Scientist: The target is the YjbR protein from Actinomycetes: MPSFADVAALALELPGTEEGVRYGHRTWQVGGKVYAWERPFSKADIKRFGSTAPPSGPVLAVSVADLGEKEAVLAAGDDAFFTIPHFDGYAAVLVELDRVGTDALREALEEAWACVAPAEAVAAHLRTHRASGGGGASA

The starting nanobody, numbered sequentially, is: QVQLQESGGGLVQAGGSLRLSCAASGNTAGIADMGWYRQAPGKEREFVAGIIVGYPGYADSVKGRFTISRDNAKNTVYLQMNSLKPEDTAVYYCAAAPFGSVTNYWGQGTQVTVSS

In silico complex, binder last:
């Protein structure tokens, strides 16, 4: 099961990625834009789960391109990907690290990075990695 | 364009309490993060407390004494400061950032002075 150490390793493979800390939580960013960060649940989040148990393991937030892509990711049927009311209207989804596969995590981080990275860096990255991306993991 | 207006600073005795407010105006719909930093004379500005997409975080030096909260309807963030110490004396700056940005908008600051 992926850990935040595994997240860091995967994110730092992406061109121009820097690890930071914002409000006490690890972030991964490129060009002054955060595309992934630690996102534990606040007391308000936990309360909003009501009688349903919230995810108990580590939770990562990742950017998506827009709200339409957010809906597509959430509808794709991978239970590791979810959202919470605090994220309503924001182009990001949450990832339960204890449930996500490594290939799905890598793909999510690459797609999040591509949302904010310079266009030329994205184009260069896709040229070198498009042939290796033929897997069974959904996007 | 976001403008931040702090209020609530002042002089207080050690052990006392103070409540800071910061109202955001302008194009606030994209603001996901709001928080507080402080700067004492001769020192660098340091993080105090902040809310990133609904999750509060605190510097170790203020945990258990300070509480951050946000009223989204008023676009206002609050810092309740209890059990104040002379080392809390500083100019307190409100900060806000658009979703995904590490670059903050800043208020002009409000002075907090804690006398012994």
């Amino acid at each position: 099961m992926p850990s935040f150490a595994d997240v860091a390793a995967l994110a730092l493979e992406l061109p121009g990625t820097e690890e930071g800390v914002r409000y006490g939580h690890r972030t991964w960013q490129v060009g002054g834009k955060v595309y992934a960060w630690e996102r534990p649940f606040s007391k308000a989040d936990i309360k909003r789960f009501g009688s349903t148990a919230p995810p108990s393991g580590p939770v990562l937030a990742v950017s998506v391109a827009d709200l339409g892509e957010k809906e597509a990711v959430l509808a794709a049927g991978d239970d590791a990907f979810f959202t919470i009311p605090h994220f309503d209207g924001y182009a990001a989804v949450l990832v339960e690290l204890d449930r996500v596969g490594t290939d799905a995590l890598r793909e999510a981080l690459e797609e999040a990075w591509a949302c904010v990275a310079p266009a030329e860096a994205v184009a260069a990255h896709l040229r070198t990695h498009r042939a290796s991306g033929g897997g069974g993991a959904s996007a | 364009q976001v403008q931040l207006q702090e209020s609530g600073g002042g002089l207080v005795q050690a052990g006392g309490s103070l409540r800071l407010s910061c109202a955001a105006s302008g194009n606030t719909a994209g603001i996901a993060d709001m928080g507080w930093y402080r700067q004492a004379p001769g020192k660098e500005r340091e993080f105090v407390a902040g809310i990133i997409v609904g999750y509060p975080g605190y510097a170790d030096s203020v945990k258990g004494r300070f509480t951050i909260s946000r009223d989204n309807a008023k676009n206002t963030v609050y810092l309740q400061m209890n059990s104040l110490k002379p080392e809390d004396t500083a100019v307190y700056y409100c900060a806000a950032a658009p979703f995904g940005s590490v670059t903050n908008y800043w208020g002009q600051g409000t002075q907090v002075t804690v006398s012994s």

All structures and binding changes here are computational predictions rather than measurements.

What happens with the binder substitutions A32→L and G50→S?

Colleague: A32, in CDR1, rests against the target's Y90, and G50, in CDR2, grazes its Y23. The variant ranks lower and has no reliable pose. Either larger side chain might crowd the interface.

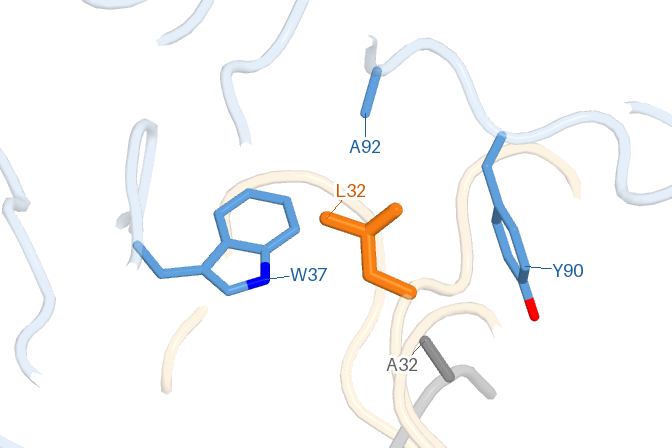
A32→L near target W37, Y90 and A92, with the old side chain gray, the new one orange and target residues blue. Only one of the repeated predictions is pictured each time, with dashes for its possible hydrogen bonds; the text follows the consensus of the predictions, so the two can differ.

Scientist: And V102→Y, in CDR3?

Colleague: V102 lies against the target's G32, and their backbones share a hydrogen bond. Predicted affinity decreases, and the placement becomes uncertain. A ring may be too bulky so near the target's backbone.

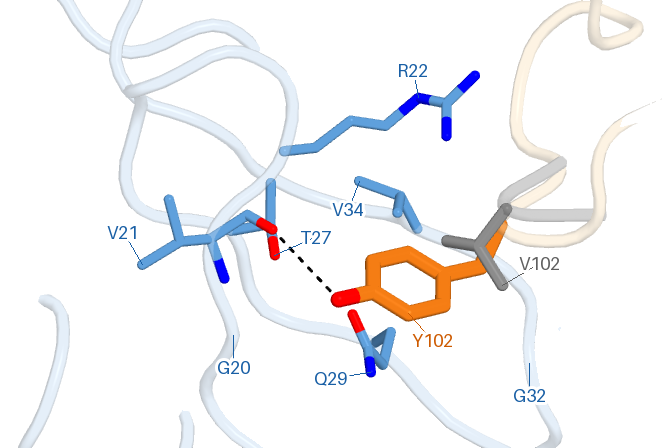
V102→Y with target residues including R22, Q29, G32 and V34.

Scientist: What about I31→V, in CDR1?

Colleague: I31 hydrogen-bonds to the target's Y90 through its backbone. The ranking is essentially unchanged. Valine only brushes Y90, so that bond probably contributes little.

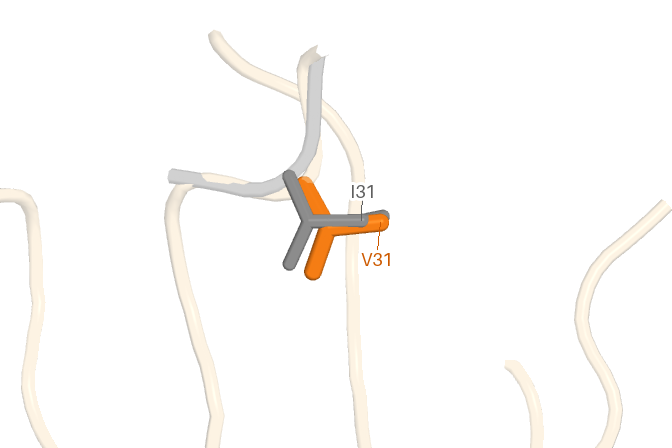
I31→V, with no target residue close enough to draw.

Scientist: Suppose A32→K comes with G54→Y?

Colleague: A32 contacts the target's Y90, while G54, in CDR2, skims its R39, S42 and H86. This is a predicted loss, with no dependable pose. Both add bulk, and their effects can't be separated.

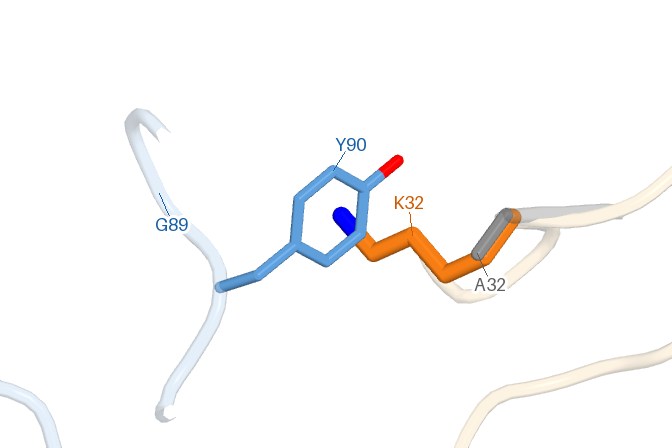
A32→K, overlaid on the earlier pose, beside target G89 and Y90.

Scientist: How does D33→N fare?

Colleague: D33, in CDR1, forms a salt bridge with the target's R22. The variant is inferior by the score, and its pose is uncertain. Asparagine is similar in size but neutral, which suggests that charge helps beside this arginine.

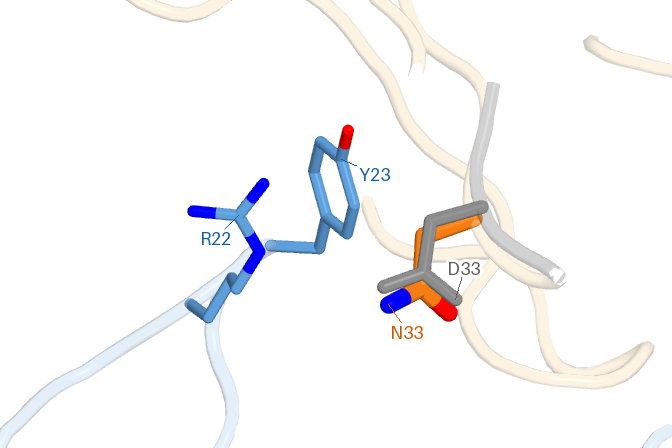
D33→N beside target R22 and Y23.

Scientist: What does F99→L do?

Colleague: F99, in CDR3, nestles against the target's W37, Y90, A91 and A92. Predicted affinity stays about level. Leucine loses the alanines but keeps W37 and Y90, so nonpolar contact with those rings may suffice.

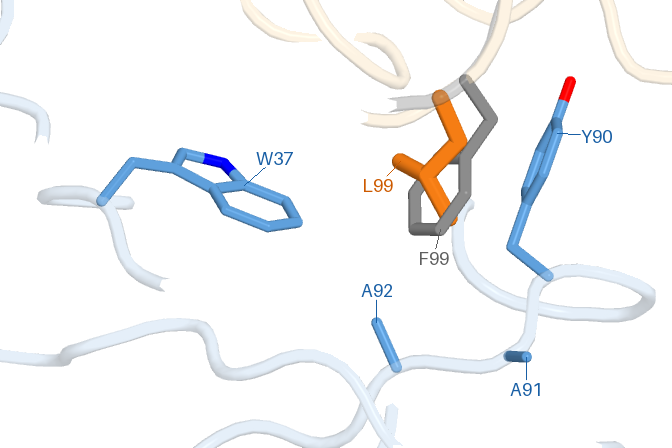
F99→L among target W37, Y90, A91 and A92.

Scientist: And I52→M, in CDR2?

Colleague: I52 sits against the target's R22 and Y23. The substitution brings a large predicted gain, and this variant becomes the running best. Methionine keeps both contacts and adds the target's W37. Its longer, flexible chain probably reaches nonpolar surface that branched isoleucine cannot.

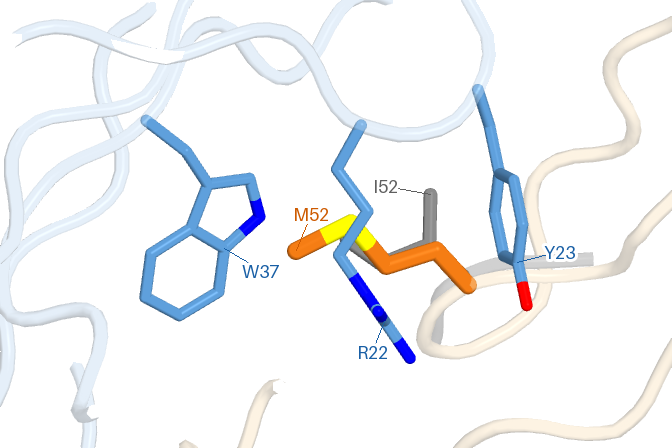
I52→M with target R22, Y23 and W37.

Scientist: On that background, what about G54→L?

Colleague: G54 has only glancing contact with the target's R39, S42 and H86. Predicted affinity decreases sharply. Leucine presses on H86, and the binder's M52 gains the target's H25. The backbones of binder residues 101 and 102 bond to the target's R22, while D33 loses its salt bridge there. The loop may need glycine's compactness or backbone freedom.

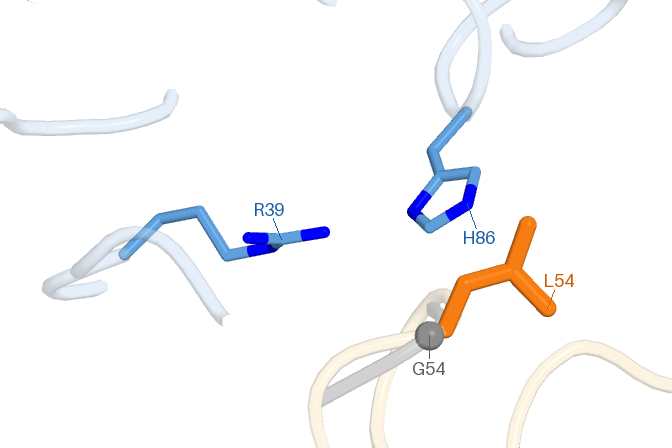
G54→L beside target R39 and H86.

Scientist: What if D33→S is paired with G50→F?

Colleague: D33 touches the target's R22 and Y23 and salt-bridges the arginine, while G50 is just within reach of Y23. The pair ranks far below the running best, without a trustworthy pose. Lost charge, added bulk or both could be responsible.

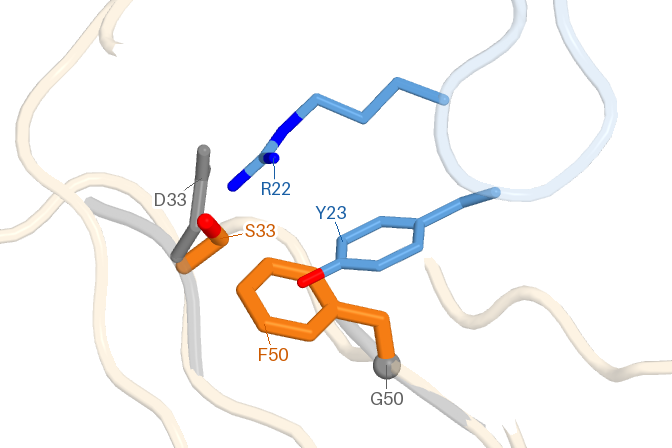
D33→S and G50→F, overlaid on the earlier pose, near target R22 and Y23.

Scientist: And D33→Q alone?

Colleague: It replaces the same acidic partner of the target's R22, and the result is a predicted loss. Glutamine still touches the target's Y23 and hydrogen-bonds to R22, as the binder's V102 backbone now does. As with asparagine, a neutral amide seems a poor stand-in for the acid.

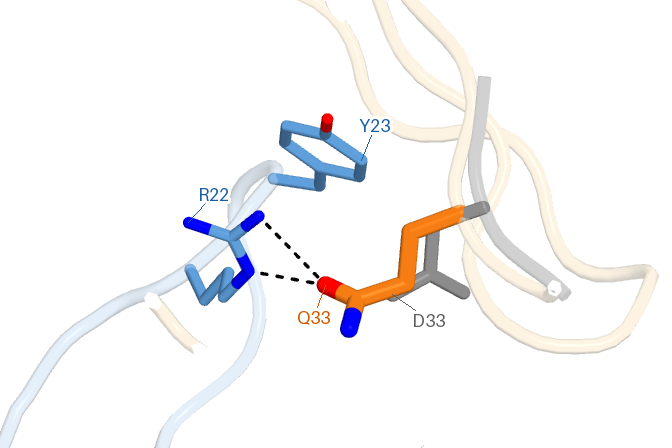
D33→Q beside target R22 and Y23.

Scientist: How about G50→K with V53→D?

Colleague: G50 grazes the target's Y23. V53, in CDR2, leans on the target's F87 and Y90, and its backbone bonds to R39. The variant is far inferior by the score and cannot be placed reliably. Burying a charge against aromatic rings could be costly at either position.

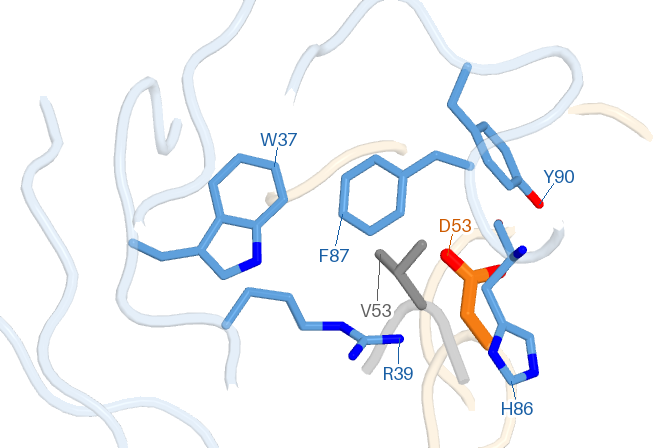
V53→D, overlaid on the earlier pose, among target W37, R39, H86, F87 and Y90.

Scientist: What comes of G100→A, in CDR3?

Colleague: G100 shares a backbone hydrogen bond with the target's V34. There is no appreciable predicted change, so the running best stays. The bond survives, and the methyl group apparently fits. The binder's M52 reaches the target's H25, and the S101 and V102 backbones bond to its R22, without evident benefit.

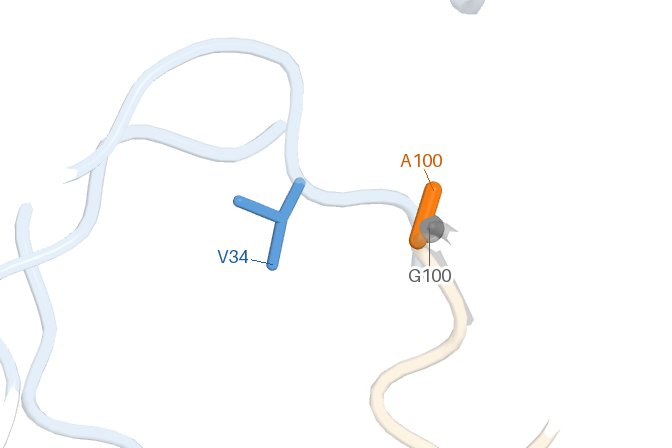
G100→A beside target V34.

Scientist: And M34→F together with G54→K?

Colleague: M34, in CDR1, hardly meets the target's Y23, and G54 skims its R39, S42 and H86. The predicted loss is large, and no convincing pose emerges. Lysine might be repelled by R39, or phenylalanine might disturb the nanobody's core.

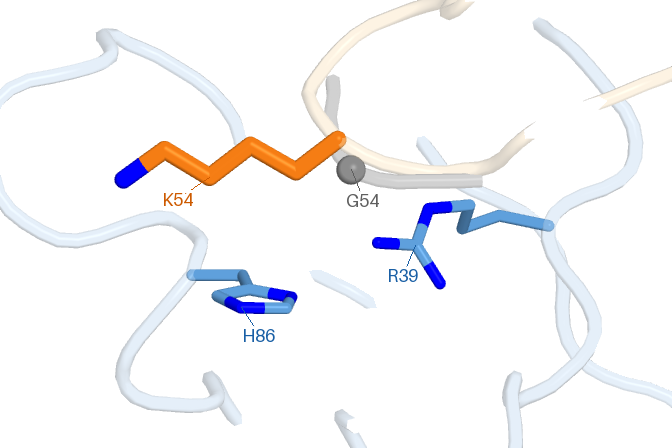
G54→K near target R39 and H86.

Scientist: What about G54→S alone?

Colleague: Again the glycine beside the target's R39, S42 and H86 is replaced, and the variant ranks much lower. Serine contacts H86, while the binder's F47, M52 and S101 gain the target's G24, H25 and R22, respectively. These contacts don't explain the drop. With serine and leucine both costly, I suspect the loop needs a backbone shape that favors glycine.

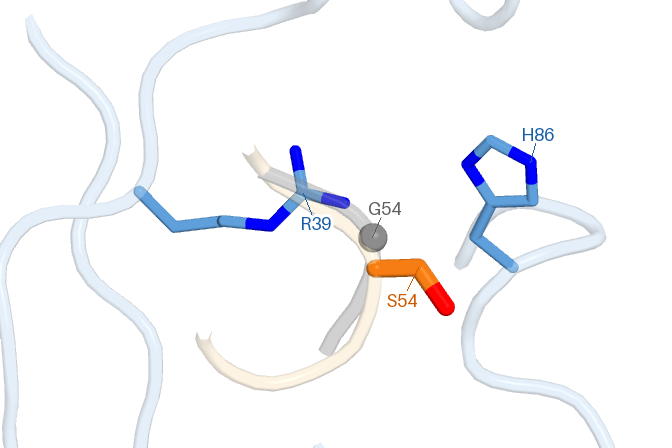
G54→S beside target R39 and H86.

Scientist: And V53→S?

Colleague: Valine covers the target's F87 and Y90 and bonds to R39 through its backbone. Predicted affinity decreases. Serine keeps F87 and adds hydrogen bonds to the target's W37, R39 and H86, but loses Y90. The binder's M52 and V102 also gain contacts. Nonpolar packing in this aromatic patch is probably worth more than the extra polar bonds.

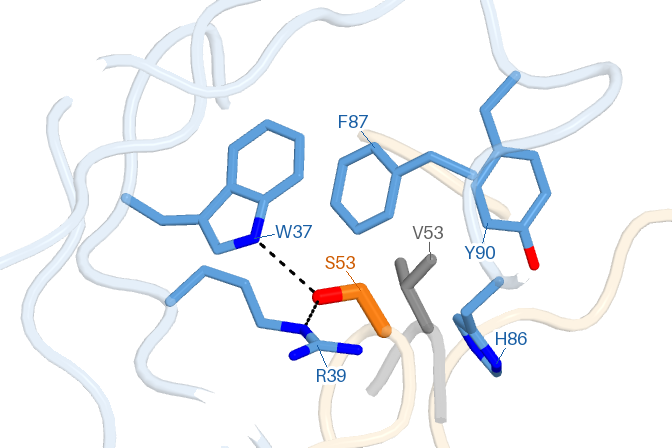
V53→S among target W37, R39, H86, F87 and Y90.

Scientist: What happens with Y55→H, in CDR2?

Colleague: Y55 lies across the target's H25, R39, P40, F41 and S42. The variant is superior by the score and becomes the running best. Histidine keeps all five contacts and hydrogen-bonds to H25 through both side chain and backbone, so the smaller polar ring likely fits better.

Elsewhere, the binder's F47, M52 and A95 gain the target's G24, H25 and Y23, respectively. M52 leaves Y23, and D33 loses its salt bridge to the target's R22, so that bridge appears dispensable in this arrangement.

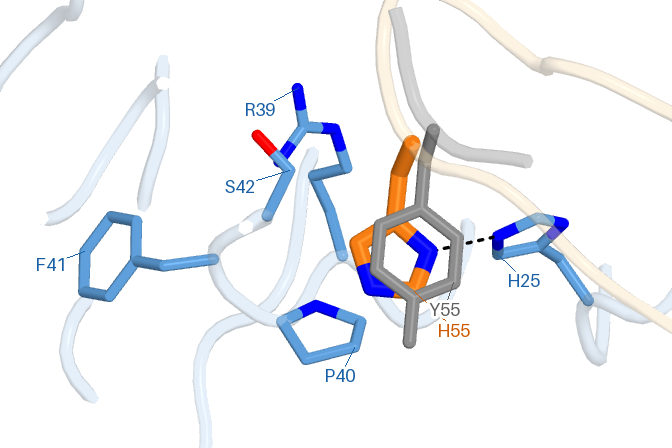
Y55→H with target H25, R39, P40, F41 and S42.

Scientist: And V102→T with N104→D, both in CDR3?

Colleague: V102 now touches the target's R22, Q29, G32 and K33, with backbone bonds to R22 and G32. N104 hydrogen-bonds to the target's R22 and Y23. Predicted affinity increases, giving a new running best.

Threonine, shaped like valine, keeps those contacts and adds a hydrogen bond to G32's backbone. Aspartate keeps the Y23 bond and forms a salt bridge with R22. The binder's A96 backbone also bonds to Y23, while M52 leaves R22. Either substitution could plausibly help, but neither is tested alone.

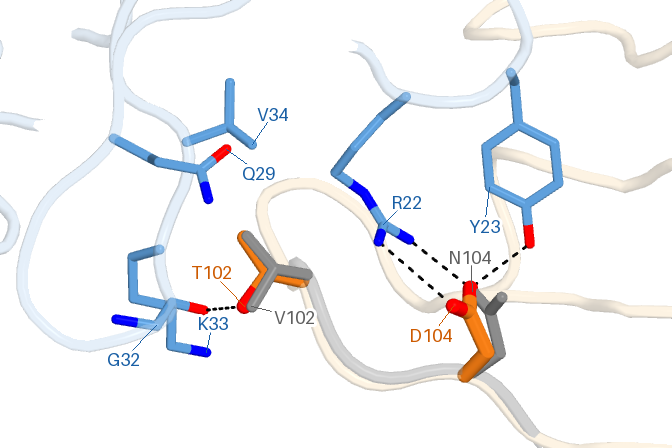
V102→T and N104→D with target R22, Y23, Q29, G32, K33 and V34.

Scientist: Which design is best overall?

Colleague: That one, carrying I52→M, Y55→H, V102→T and N104→D. It ranks far higher than the start, and its interface is predicted with confidence.

Its sequence is: QVQLQESGGGLVQAGGSLRLSCAASGNTAGIADMGWYRQAPGKEREFVAGIMVGHPGYADSVKGRFTISRDNAKNTVYLQMNSLKPEDTAVYYCAAAPFGSTTDYWGQGTQVTVSS

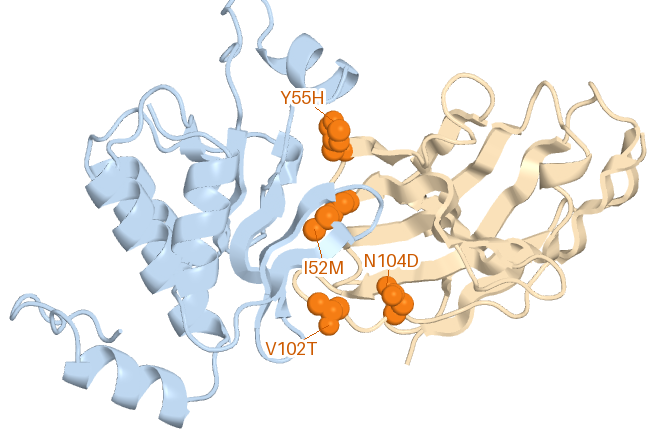
The final complex, with the target pale blue, the binder pale orange and side chains that differ from the start as orange spheres.

Scientist: So what does this target want from a binder?

Colleague: The predictions favor nonpolar side chains against the target's aromatic W37, F87 and Y90: a flexible methionine at binder position 52, valine at 53, and phenylalanine or leucine at 99. Histidine at binder position 55 suits the target's H25 and its R39–S42 loop.

They also favor an acidic partner for the target's R22, supplied first by the binder's D33 and finally by D104. The binder's CDR3 backbone bonds to the target's R22, Y23, G32 and V34, with room for glycine or alanine at binder position 100 and a compact residue such as threonine at 102.

On the binder, they argue against replacing G54, putting serine at 53, making D33 neutral or placing tyrosine at 102. Enlarging A32 or G50 also looks risky, though the evidence comes only from paired substitutions. Extra contacts alone do not ensure higher predicted affinity.